The surface that this minibinder covers is built mostly of β-strands, with neighbouring loops and a little helix, and it mixes hydrophobic, polar and charged side chains. It belongs to a VOC family protein from an unclassified Luteitalea, and the sequence shown may be just one domain. Everything said here about structures and binding comes from computed predictions, not from measurements.

Target sequence: MSMSAPAARRKEARMSLRSVTPYLHFSGNAAQAIALYVDALGATVEFRQQYKDVPGGQFTAEQGEQIMHATLNIGGSQLMLSDAYPGLQVAPGTNMNVAVHYTDTSIVEAQFAKLAEGGRVETPLQDTFWGARFGQLVDRFGISWMFNAELPAR

Starting binder, 70 residues: MKRWFVTLTAYDEDGNEVDVLPPALEASDSLTEDEIRFHAALANIEAQIWLAKGWTVEIELEEDKEWKDN

This is the structural model for those sequences.
């Protein structure tokens, strides 16, 4: 953006900070996680690179199919993920959740149930004092999620 | 989705080419070329290592127009 372009300055009413994006790490099953997030949350794949796409790698066919990096779009926000280098394992943590927000409750029950398949529900969806339907789950890949859907007024 | 050939090239502090990595990747039409370059830099840890050494990284894109998404 040029110093002599005031109109461009008015079009960019935002801070220098561009975005904050969660990055999820998997131990070889990121492709299956992508499929779950597409089905459960309506995610679309914006970027995908597999280990086989890098010259000089010595991977089995299965390892080559693993996700070196992917970016999904979910509800207009990005989520990034990868498999650790083939042969490495990642440990699930307990101090983070990915938060999913809904402007109403029309689809949250269905999407919560799909994402919970093969995982566990930590907090069943329930109406809260702050005016939202809220729940928490850990999916079958070990990723922790929280859901907050705005309740109708009154 | 489209498939892209990508060339990541490292230049040292004196401007000499010191490394190159030519991966491939797939990206949605929703991403601009600059966004594709950003994600390619995230995906290929070599670019991050090169930047940490104080080197410059250039990323060139060429669409694989013969690729079909099946």
């Amino acid at each position: 953006m040029s110093m002599s372009a005031p109109a461009a300055r008015r079009k960019e009413a935002r801070m220098s900070l561009r975005s904050v994006t969660p990055y999820l790490h998997f131990s070889g099953n990121a492709a299956q996680a992508i499929a779950l997030y597409v089905d459960a949350l309506g995610a679309t794949v914006e970027f995908r690179q597999q280990y086989k796409d890098v010259p000089g790698g010595q991977f089995t066919a299965e390892q080559g199919e693993q996700i070196m990096h992917a970016t999904l779009n979910i509800g207009g926000s990005q989520l990034m993920l990868s498999d650790a280098y083939p042969g490495l394992q990642v440990a699930p943590g307990t101090n983070m959740n990915v938060a999913v927000h809904y402007t109403d409750t029309s689809i949250v029950e269905a999407q919560f149930a799909k994402l919970a398949e093969g995982g566990r529900v930590e907090t069943p969806l329930q109406d809260t004092f702050w005016g939202a339907r809220f729940g928490q789950l850990v999916d079958r890949f070990g990723i922790s999620w929280m859901f907050n859907a705005e309740l109708p007024a009154r | 989705m489209k498939r892209w050939f990508v060339t990541l090239t490292a230049y040292d502090e004196d401007g000499n080419e010191v490394d190159v990595l030519p991966p491939a990747l797939e990206a949605s039409d929703s991403l601009t070329e600059d966004e594709i370059r950003f994600h390619a830099a995230l995906a290929n840890i070599e670019a991050q290592i090169w930047l940490a050494k104080g080197w410059t990284v250039e990323i060139e894109l060429e669409e694989d127009k013969e690729w079909k998404d099946n």

All edits are to the binder. Each mutant is made from the best design so far and compared with it.

## Mutant 1

The starting design has no reliable placement on the target, so its residues have no contacts to describe. What happens with P23A and A24T in its second strand, F38E in its first helix and I45R in its second?

Predicted affinity is higher, and all four edits carry forward. Thr24 hydrogen-bonds to the target's Asp53, including backbone to backbone, and its backbone also bonds to the target's Gln49. Glu38 forms a salt bridge with the target's Arg18. Ala23 only grazes the target, and Arg45 makes no lasting contact. The polar pairings plausibly fix the binder in place, and losing proline may help the strand, but no edit is tested alone.

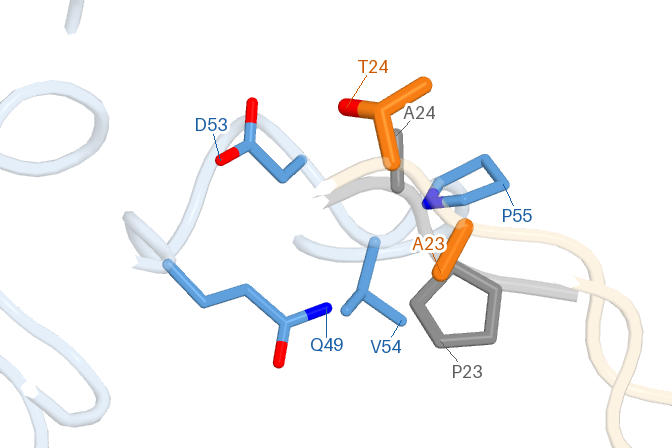
P23A and A24T by the target's Gln49, Asp53, Val54 and Pro55, with old side chains gray, new ones orange and target residues blue. Throughout, dashed lines are the polar contacts of just the one model drawn; the text follows the consensus of the predictions, so the two can differ.

## Mutant 2

The binder's Leu42, in the first helix, rests on the target's His69 and Met80, while Asn44, in the following loop, hydrogen-bonds to the target's Gln49. How does L42S with N44H fare?

Computed binding goes down, and the binder's placement becomes uncertain. Serine is probably too small and polar to replace leucine's packing, and histidine may not reproduce asparagine's bond.

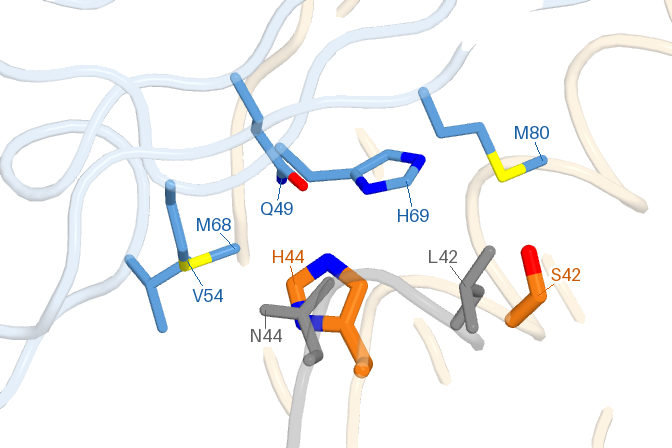
L42S and N44H near the target's Gln49, His69 and Met80.

## Mutant 3

In the binder's second strand, Pro22 brushes the target's Val54 and Pro55, Thr24 bonds to its Gln49 and Asp53, and Leu25 lies against its Phe47 and Gln49. Glu38 pairs with the target's Arg18. What follows from P22V, T24F, L25R and E38V?

Predicted affinity is far lower, with no dependable model of the complex. Threonine's hydroxyl and glutamate's charge both disappear, and a charge replaces leucine beside an aromatic ring. Any of these could contribute.

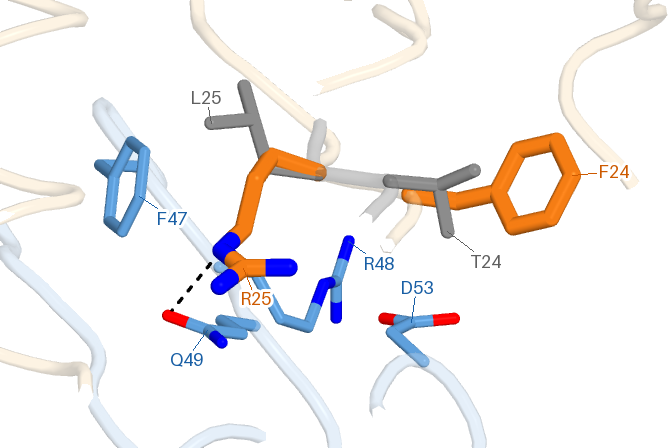
T24F and L25R beside the target's Phe47, Arg48, Gln49 and Asp53.

## Mutant 4

The binder's Ser30 and Ile36 lightly touch the target's Glu46 and Phe47, respectively. Glu38 holds its salt bridge, and His39 sits against the target's Phe47 and Thr71, hydrogen-bonding to the latter. What do S30G, I36V, E38V and H39I do?

Computed binding drops sharply, and no clear pose emerges. A likely reason is that valine and isoleucine cannot supply the helix's salt bridge and hydrogen bond.

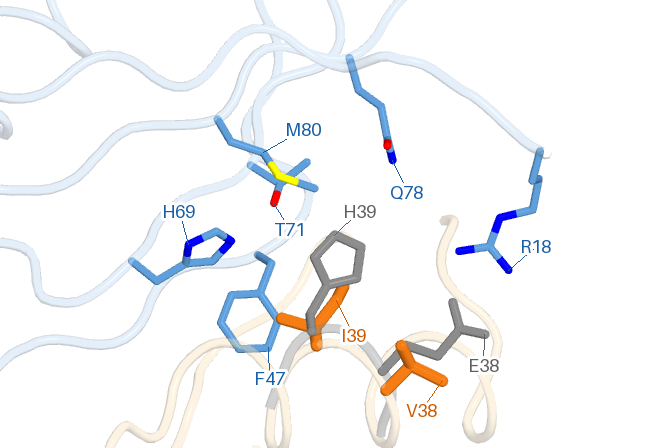
H39I and E38V, laid onto the earlier design's pose, near the target's Arg18, Phe47, His69 and Thr71.

## Mutant 5

The binder's Leu21 contacts the target's Val54, Leu25 its Phe47 and Gln49, Leu42 its His69 and Met80, and Ala43 its Phe47 and His69. Where do L21F, L25Q, L42I and A43V lead?

They lead to much lower predicted affinity and an unresolved binding position. Glutamine makes a hydrophobic contact polar, while phenylalanine and valine may crowd their neighbours. The individual effects cannot be separated.

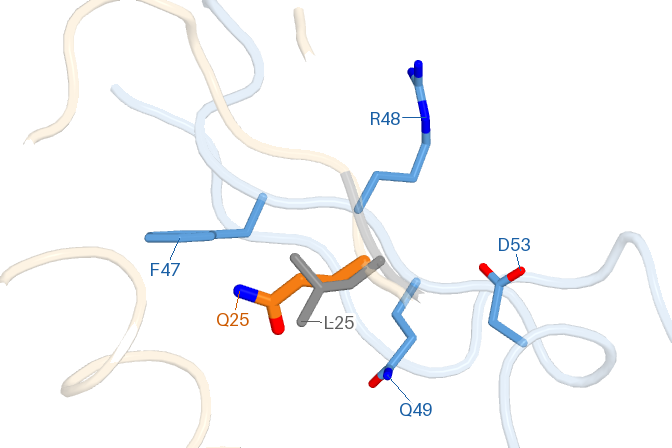
L25Q by the target's Phe47, Arg48, Gln49 and Asp53.

## Mutant 6

In the binder's first helix, His39 touches the target's Phe47 and bonds to its Thr71, and Leu42 covers its His69 and Met80. What is the effect of H39N with L42I?

Computed binding goes up, making this the best design so far. Asn39 keeps the Phe47 contact and hydrogen-bonds to both His69 and Thr71. Ile42 retains leucine's partners, and the binder's Ser30 gains a hydrogen bond to the target's Glu46. Asparagine's compact amide, which can both donate and accept hydrogen bonds, seems well suited here, although isoleucine may share the credit.

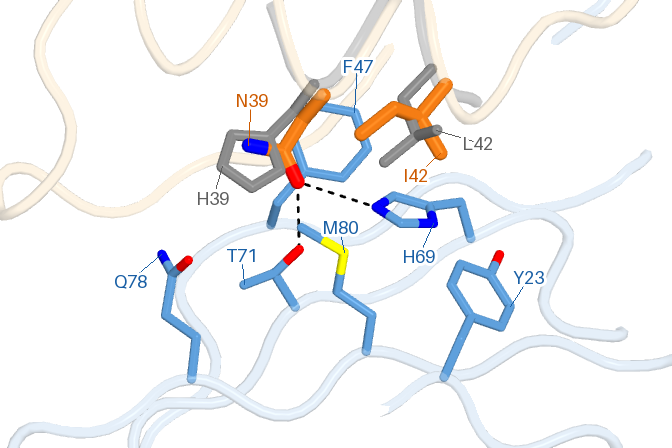
H39N and L42I with the target's Phe47, His69, Thr71 and Met80.

## Mutant 7

The binder's Leu31, in a loop, leans on the target's Glu46 and Phe47. Glu33, in the first helix, has no regular target contact. How do L31M and E33F compare?

Predicted affinity is about the same, so neither edit is kept. Met31 preserves leucine's contacts and reaches the target's Thr71, while Phe33 stays clear of the interface. The binder's Met1 loses contact with the target's Arg48, and Ser30 loses its bond. Methionine appears to be an adequate hydrophobic substitute.

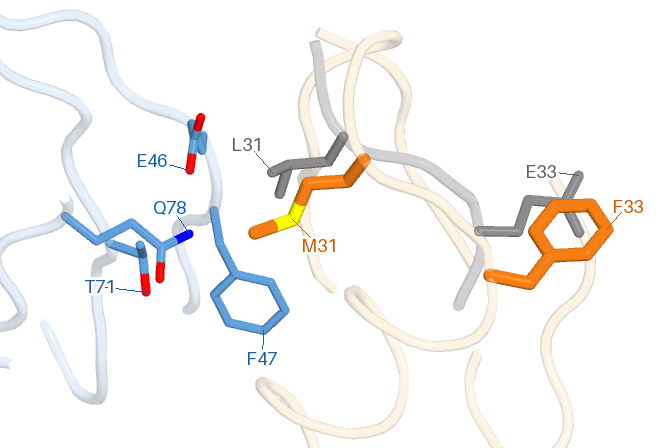
L31M and E33F with the target's Glu46, Phe47 and Thr71.

## Mutant 8

Neither Glu33 nor Ile49, in the binder's second helix, touches the target consistently. What comes of E33F with I49E?

Computed binding is essentially unchanged, and the edits are dropped. Neither new side chain engages the target, which may explain the result. Met1 again leaves the target's Arg48, apparently at little cost.

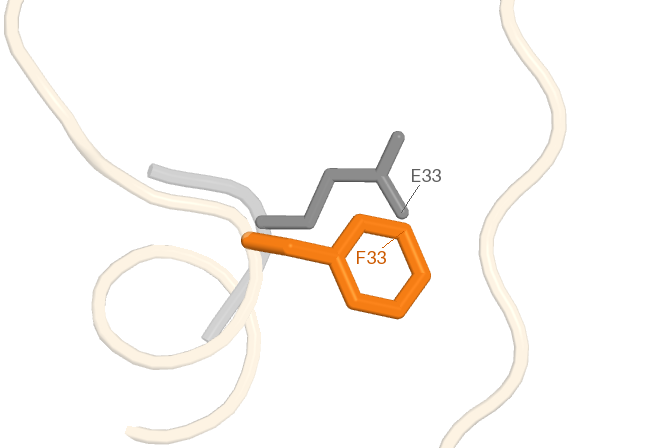
E33F, with no target residue close enough to be drawn.

## Mutant 9

Ala27, in the binder's second strand, skims the target's Glu46 and Phe47, and the loop residue Ser30 bonds to that glutamate. What results from A27H and S30Y?

Predicted affinity is much lower, and the complex cannot be modelled with confidence. Rings replace small side chains close to the target, so crowding is a reasonable guess. The serine bond is a weaker explanation, since mutant 7 loses it without evident harm.

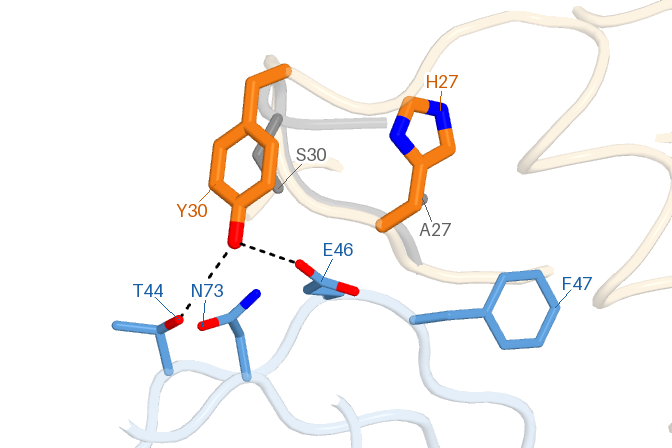
A27H and S30Y near the target's Glu46 and Phe47.

## Mutant 10

The binder's loop residue Ser28 touches the target's Glu46 and pairs with its backbone. Asn39 contacts the target's Phe47 and bonds to its His69 and Thr71. How does S28K with N39L turn out?

Computed binding goes down steeply. Lys28 keeps serine's contacts, but Leu39 retains only Phe47. The binder's Met1, Ala23 and Ser30 also lose contacts. Leucine is close to asparagine in size but has no polar group, which points to the missing hydrogen bonds as one cause.

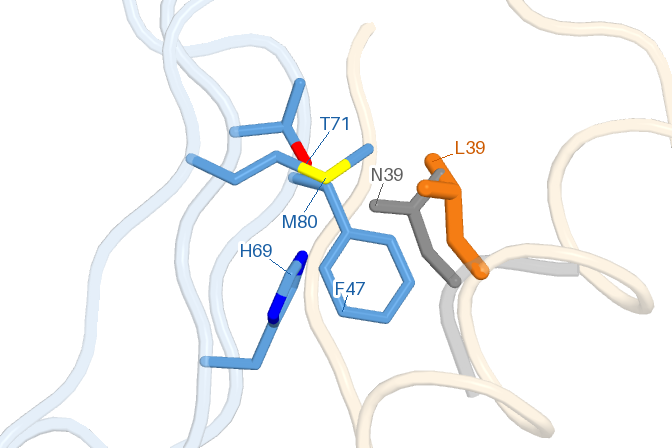
N39L among the target's Phe47, His69, Thr71 and Met80.

## Mutant 11

The binder's Leu25 rests on the target's Phe47 and Gln49, and Asn39 bonds to its His69 and Thr71. What if L25F accompanies N39L?

Predicted affinity is lower. Phe25 keeps leucine's partners, and Leu39 touches Phe47 and Thr71 without bonding. The binder's Arg3 gains a salt bridge to the target's Asp53, but Ile42 slips off His69, and Met1 and Ser30 lose contacts. Both N39L mutants fall behind, suggesting that packing alone cannot replace the amide.

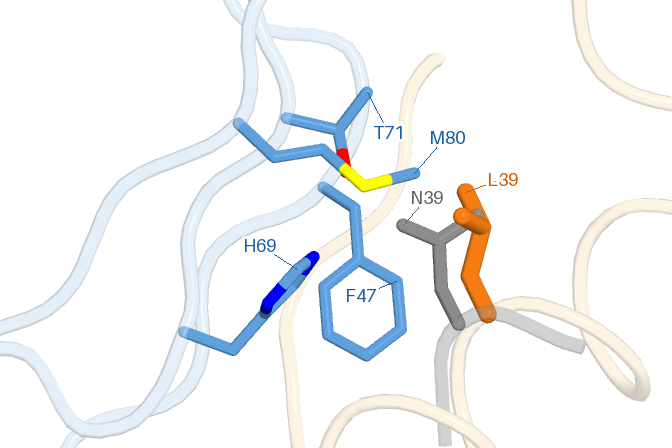
N39L beside the target's Phe47, His69, Thr71 and Met80.

## Mutant 12

Glu33 and Ala41 both lie in the binder's first helix without persistent target contacts. What does E33F do together with A41L?

Computed binding goes up, and both edits carry forward. Neither new residue settles against the target. Thr24 now packs against the target's Asp53, while Met1 leaves its Arg48, Ala23 eases off its Val54 and Ser30 loses the bond to its Glu46. These contacts do not explain the gain. E33F brings no benefit in its earlier pairings, so Leu41, alone or with Phe33, may steady the binder's own fold.

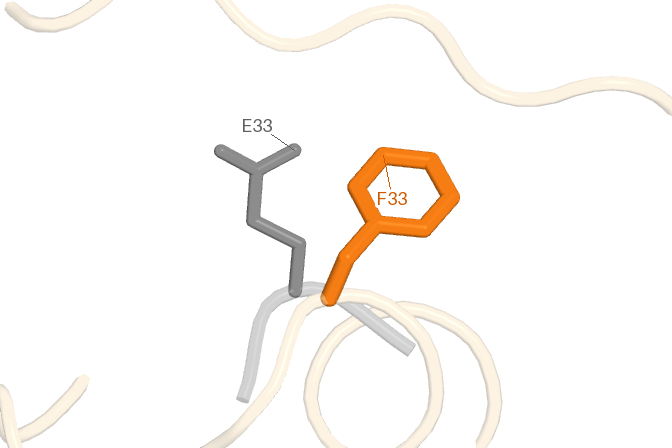
E33F, which has no target residue near enough to show.

## Mutant 13

The binder's Pro22 grazes the target's Val54 and Pro55, Leu31 covers its Glu46 and Phe47, Asn39 bonds to its His69 and Thr71, and Asn44 to its Gln49. What happens with P22I, L31A, N39W and N44T?

Predicted affinity falls a long way, and the binder has no settled position. Tryptophan is probably too bulky for asparagine's site, alanine gives up hydrophobic surface, and threonine may not reach Gln49.

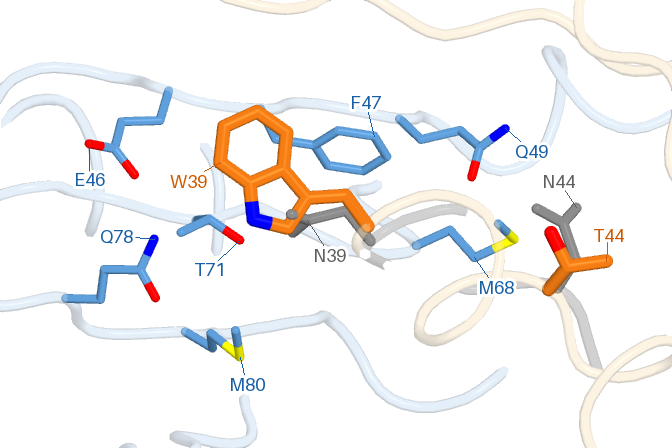
N39W and N44T near the target's Phe47, Gln49, Met68 and Thr71.

## Mutant 14

The binder's Pro22 is in slight contact with the target's Val54 and Pro55, and Leu31 lies on its Glu46 and Phe47. How do P22T and L31R affect the design?

Computed binding goes down greatly. Thr22 touches as lightly as proline, and Arg31 keeps leucine's contacts while adding a salt bridge to Glu46. Ala23 regains packing on Val54, but Leu21 leaves it, and Thr24 and Asn39 lose packing on the target's Asp53 and His69, respectively. Either edit may shift the binder's fit, and the new charge pair does not appear to compensate.

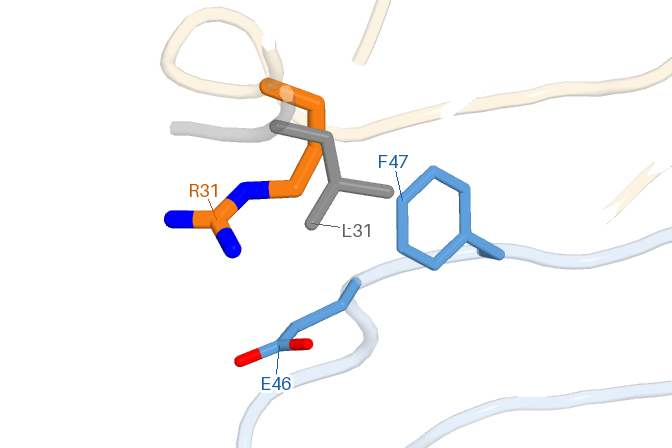
L31R against the target's Glu46 and Phe47.

## Mutant 15

The binder's Met1 now touches the target's Val45. Leu25 and Leu31 both press on the target's Phe47, which the helix residue Ala40 just brushes. What follows from M1R, L25Y, L31R and A40M?

Predicted affinity is far lower, and no trustworthy pose remains. Larger or more polar side chains around Phe47 may disturb its hydrophobic cover, though M1R could also contribute.

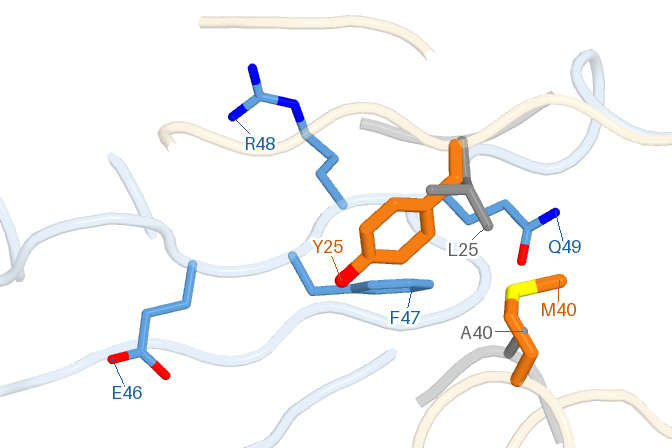
L25Y and A40M, laid onto the earlier design's pose, near the target's Glu46, Phe47, Arg48 and Gln49.

## Mutant 16

The binder's Glu38 pairs with the target's Arg18, and Ile42 sits on its His69 and Met80. What is the result of E38F, which restores the starting residue, with I42M?

Computed binding declines sharply. Phe38 forms no salt bridge and only grazes Met80, while Met42 keeps His69 but trades Met80 for the target's Tyr23. Ala23 and Ser30 regain contacts, and Thr24 loses its packing on the target's Asp53. The lost charge pair is a likely cause, perhaps along with the altered packing at 42.

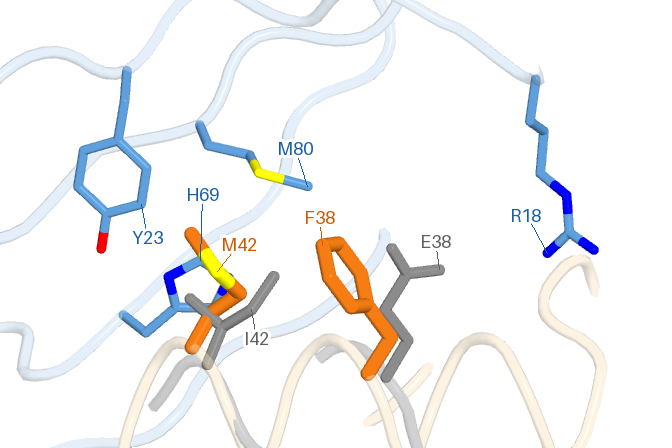
E38F and I42M with the target's Arg18, Tyr23, His69 and Met80.

## Mutant 17

The binder's Glu26 lies against the target's Arg48, with both a backbone hydrogen bond and a salt bridge. Leu25 and Leu31 contact the target's Phe47, and Ile42 its His69 and Met80. How do L25D, E26W, L31T and I42A fare?

Predicted affinity is much lower, and the docking is no longer well defined. The edits remove a complementary charge and make hydrophobic side chains smaller or polar, so the damage is probably shared.

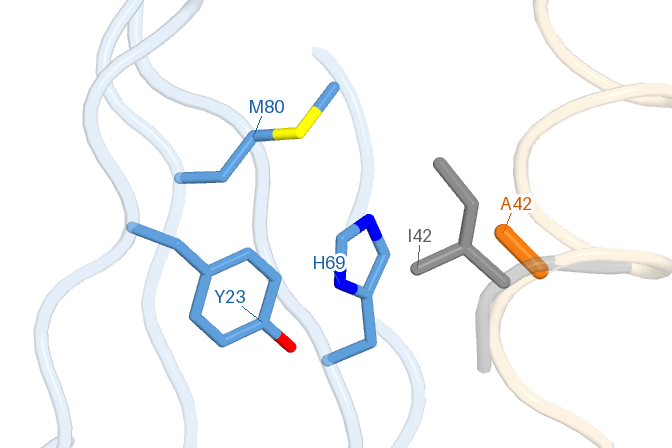
I42A, laid onto the earlier design's pose, by the target's Tyr23, His69 and Met80.

## Mutant 18

The binder's Ala23 skims the target's Gln49, Asp53, Val54 and Pro55. Ser28 pairs with the backbone of the target's Glu46, and Ile36 and Ala40 lightly touch its Phe47. What do A23H, S28R, I36M and A40Y bring?

Computed binding goes down by a wide margin. His23 packs against Val54 and Pro55, and Arg28 keeps serine's contacts while bonding to the backbone of the target's Val45. Met36 still only brushes Phe47, Tyr40 meets Gln49, and Ala43 gains the target's Met68. However, Leu21 loses Val54 and Asn44 loses its bond to Gln49. The larger side chains may displace contacts more useful than their own.

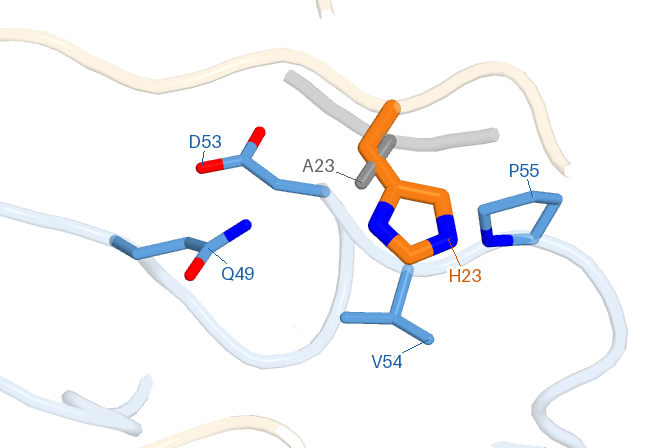
A23H beside the target's Gln49, Asp53, Val54 and Pro55.

## The best design and what the target favors

Mutant 12 is the best overall, carrying P23A, A24T, E33F, F38E, H39N, A41L, L42I and I45R. Its predicted affinity is far higher than that of the starting design, and its interface is modelled with confidence.

Final sequence: MKRWFVTLTAYDEDGNEVDVLPATLEASDSLTFDEIRENALIANREAQIWLAKGWTVEIELEEDKEWKDN

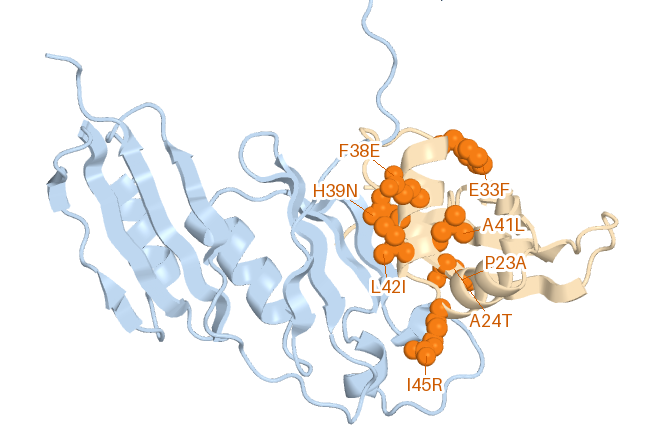
The whole final complex, with the target pale blue, the binder pale orange and side chains that differ from the start as orange spheres.

The predictions favor a binder that lays a strand alongside the target's and sets a helix against the neighbouring side chains. Because the edits come in groups, these preferences are inferences.

Along the strand and the loop after it, binder positions 24, 26 and 28 make backbone hydrogen bonds with the target's Asp53, Arg48 and Glu46, respectively. Threonine at 24 adds a hydroxyl for Asp53, and glutamate at 26 complements Arg48. Hydrophobic side chains suit positions 21, 25 and 31: leucine at 21 meets the target's Val54, and leucine at 25 and leucine or methionine at 31 cover its Phe47.

In the helix, the predictions favor glutamate at 38 for the target's Arg18, asparagine at 39 for its His69 and Thr71, and isoleucine or leucine at 42 for its His69 and Met80. Just beyond, asparagine at 44 bonds to its Gln49.

The changes to avoid are hydrophobic replacements at 24, 26, 38 and 39, polar or small ones at 25, 31 and 42, and extra bulk at 23, 27, 30, 40 and 43. Mutants that add contacts while disturbing this arrangement tend to have lower predicted affinity.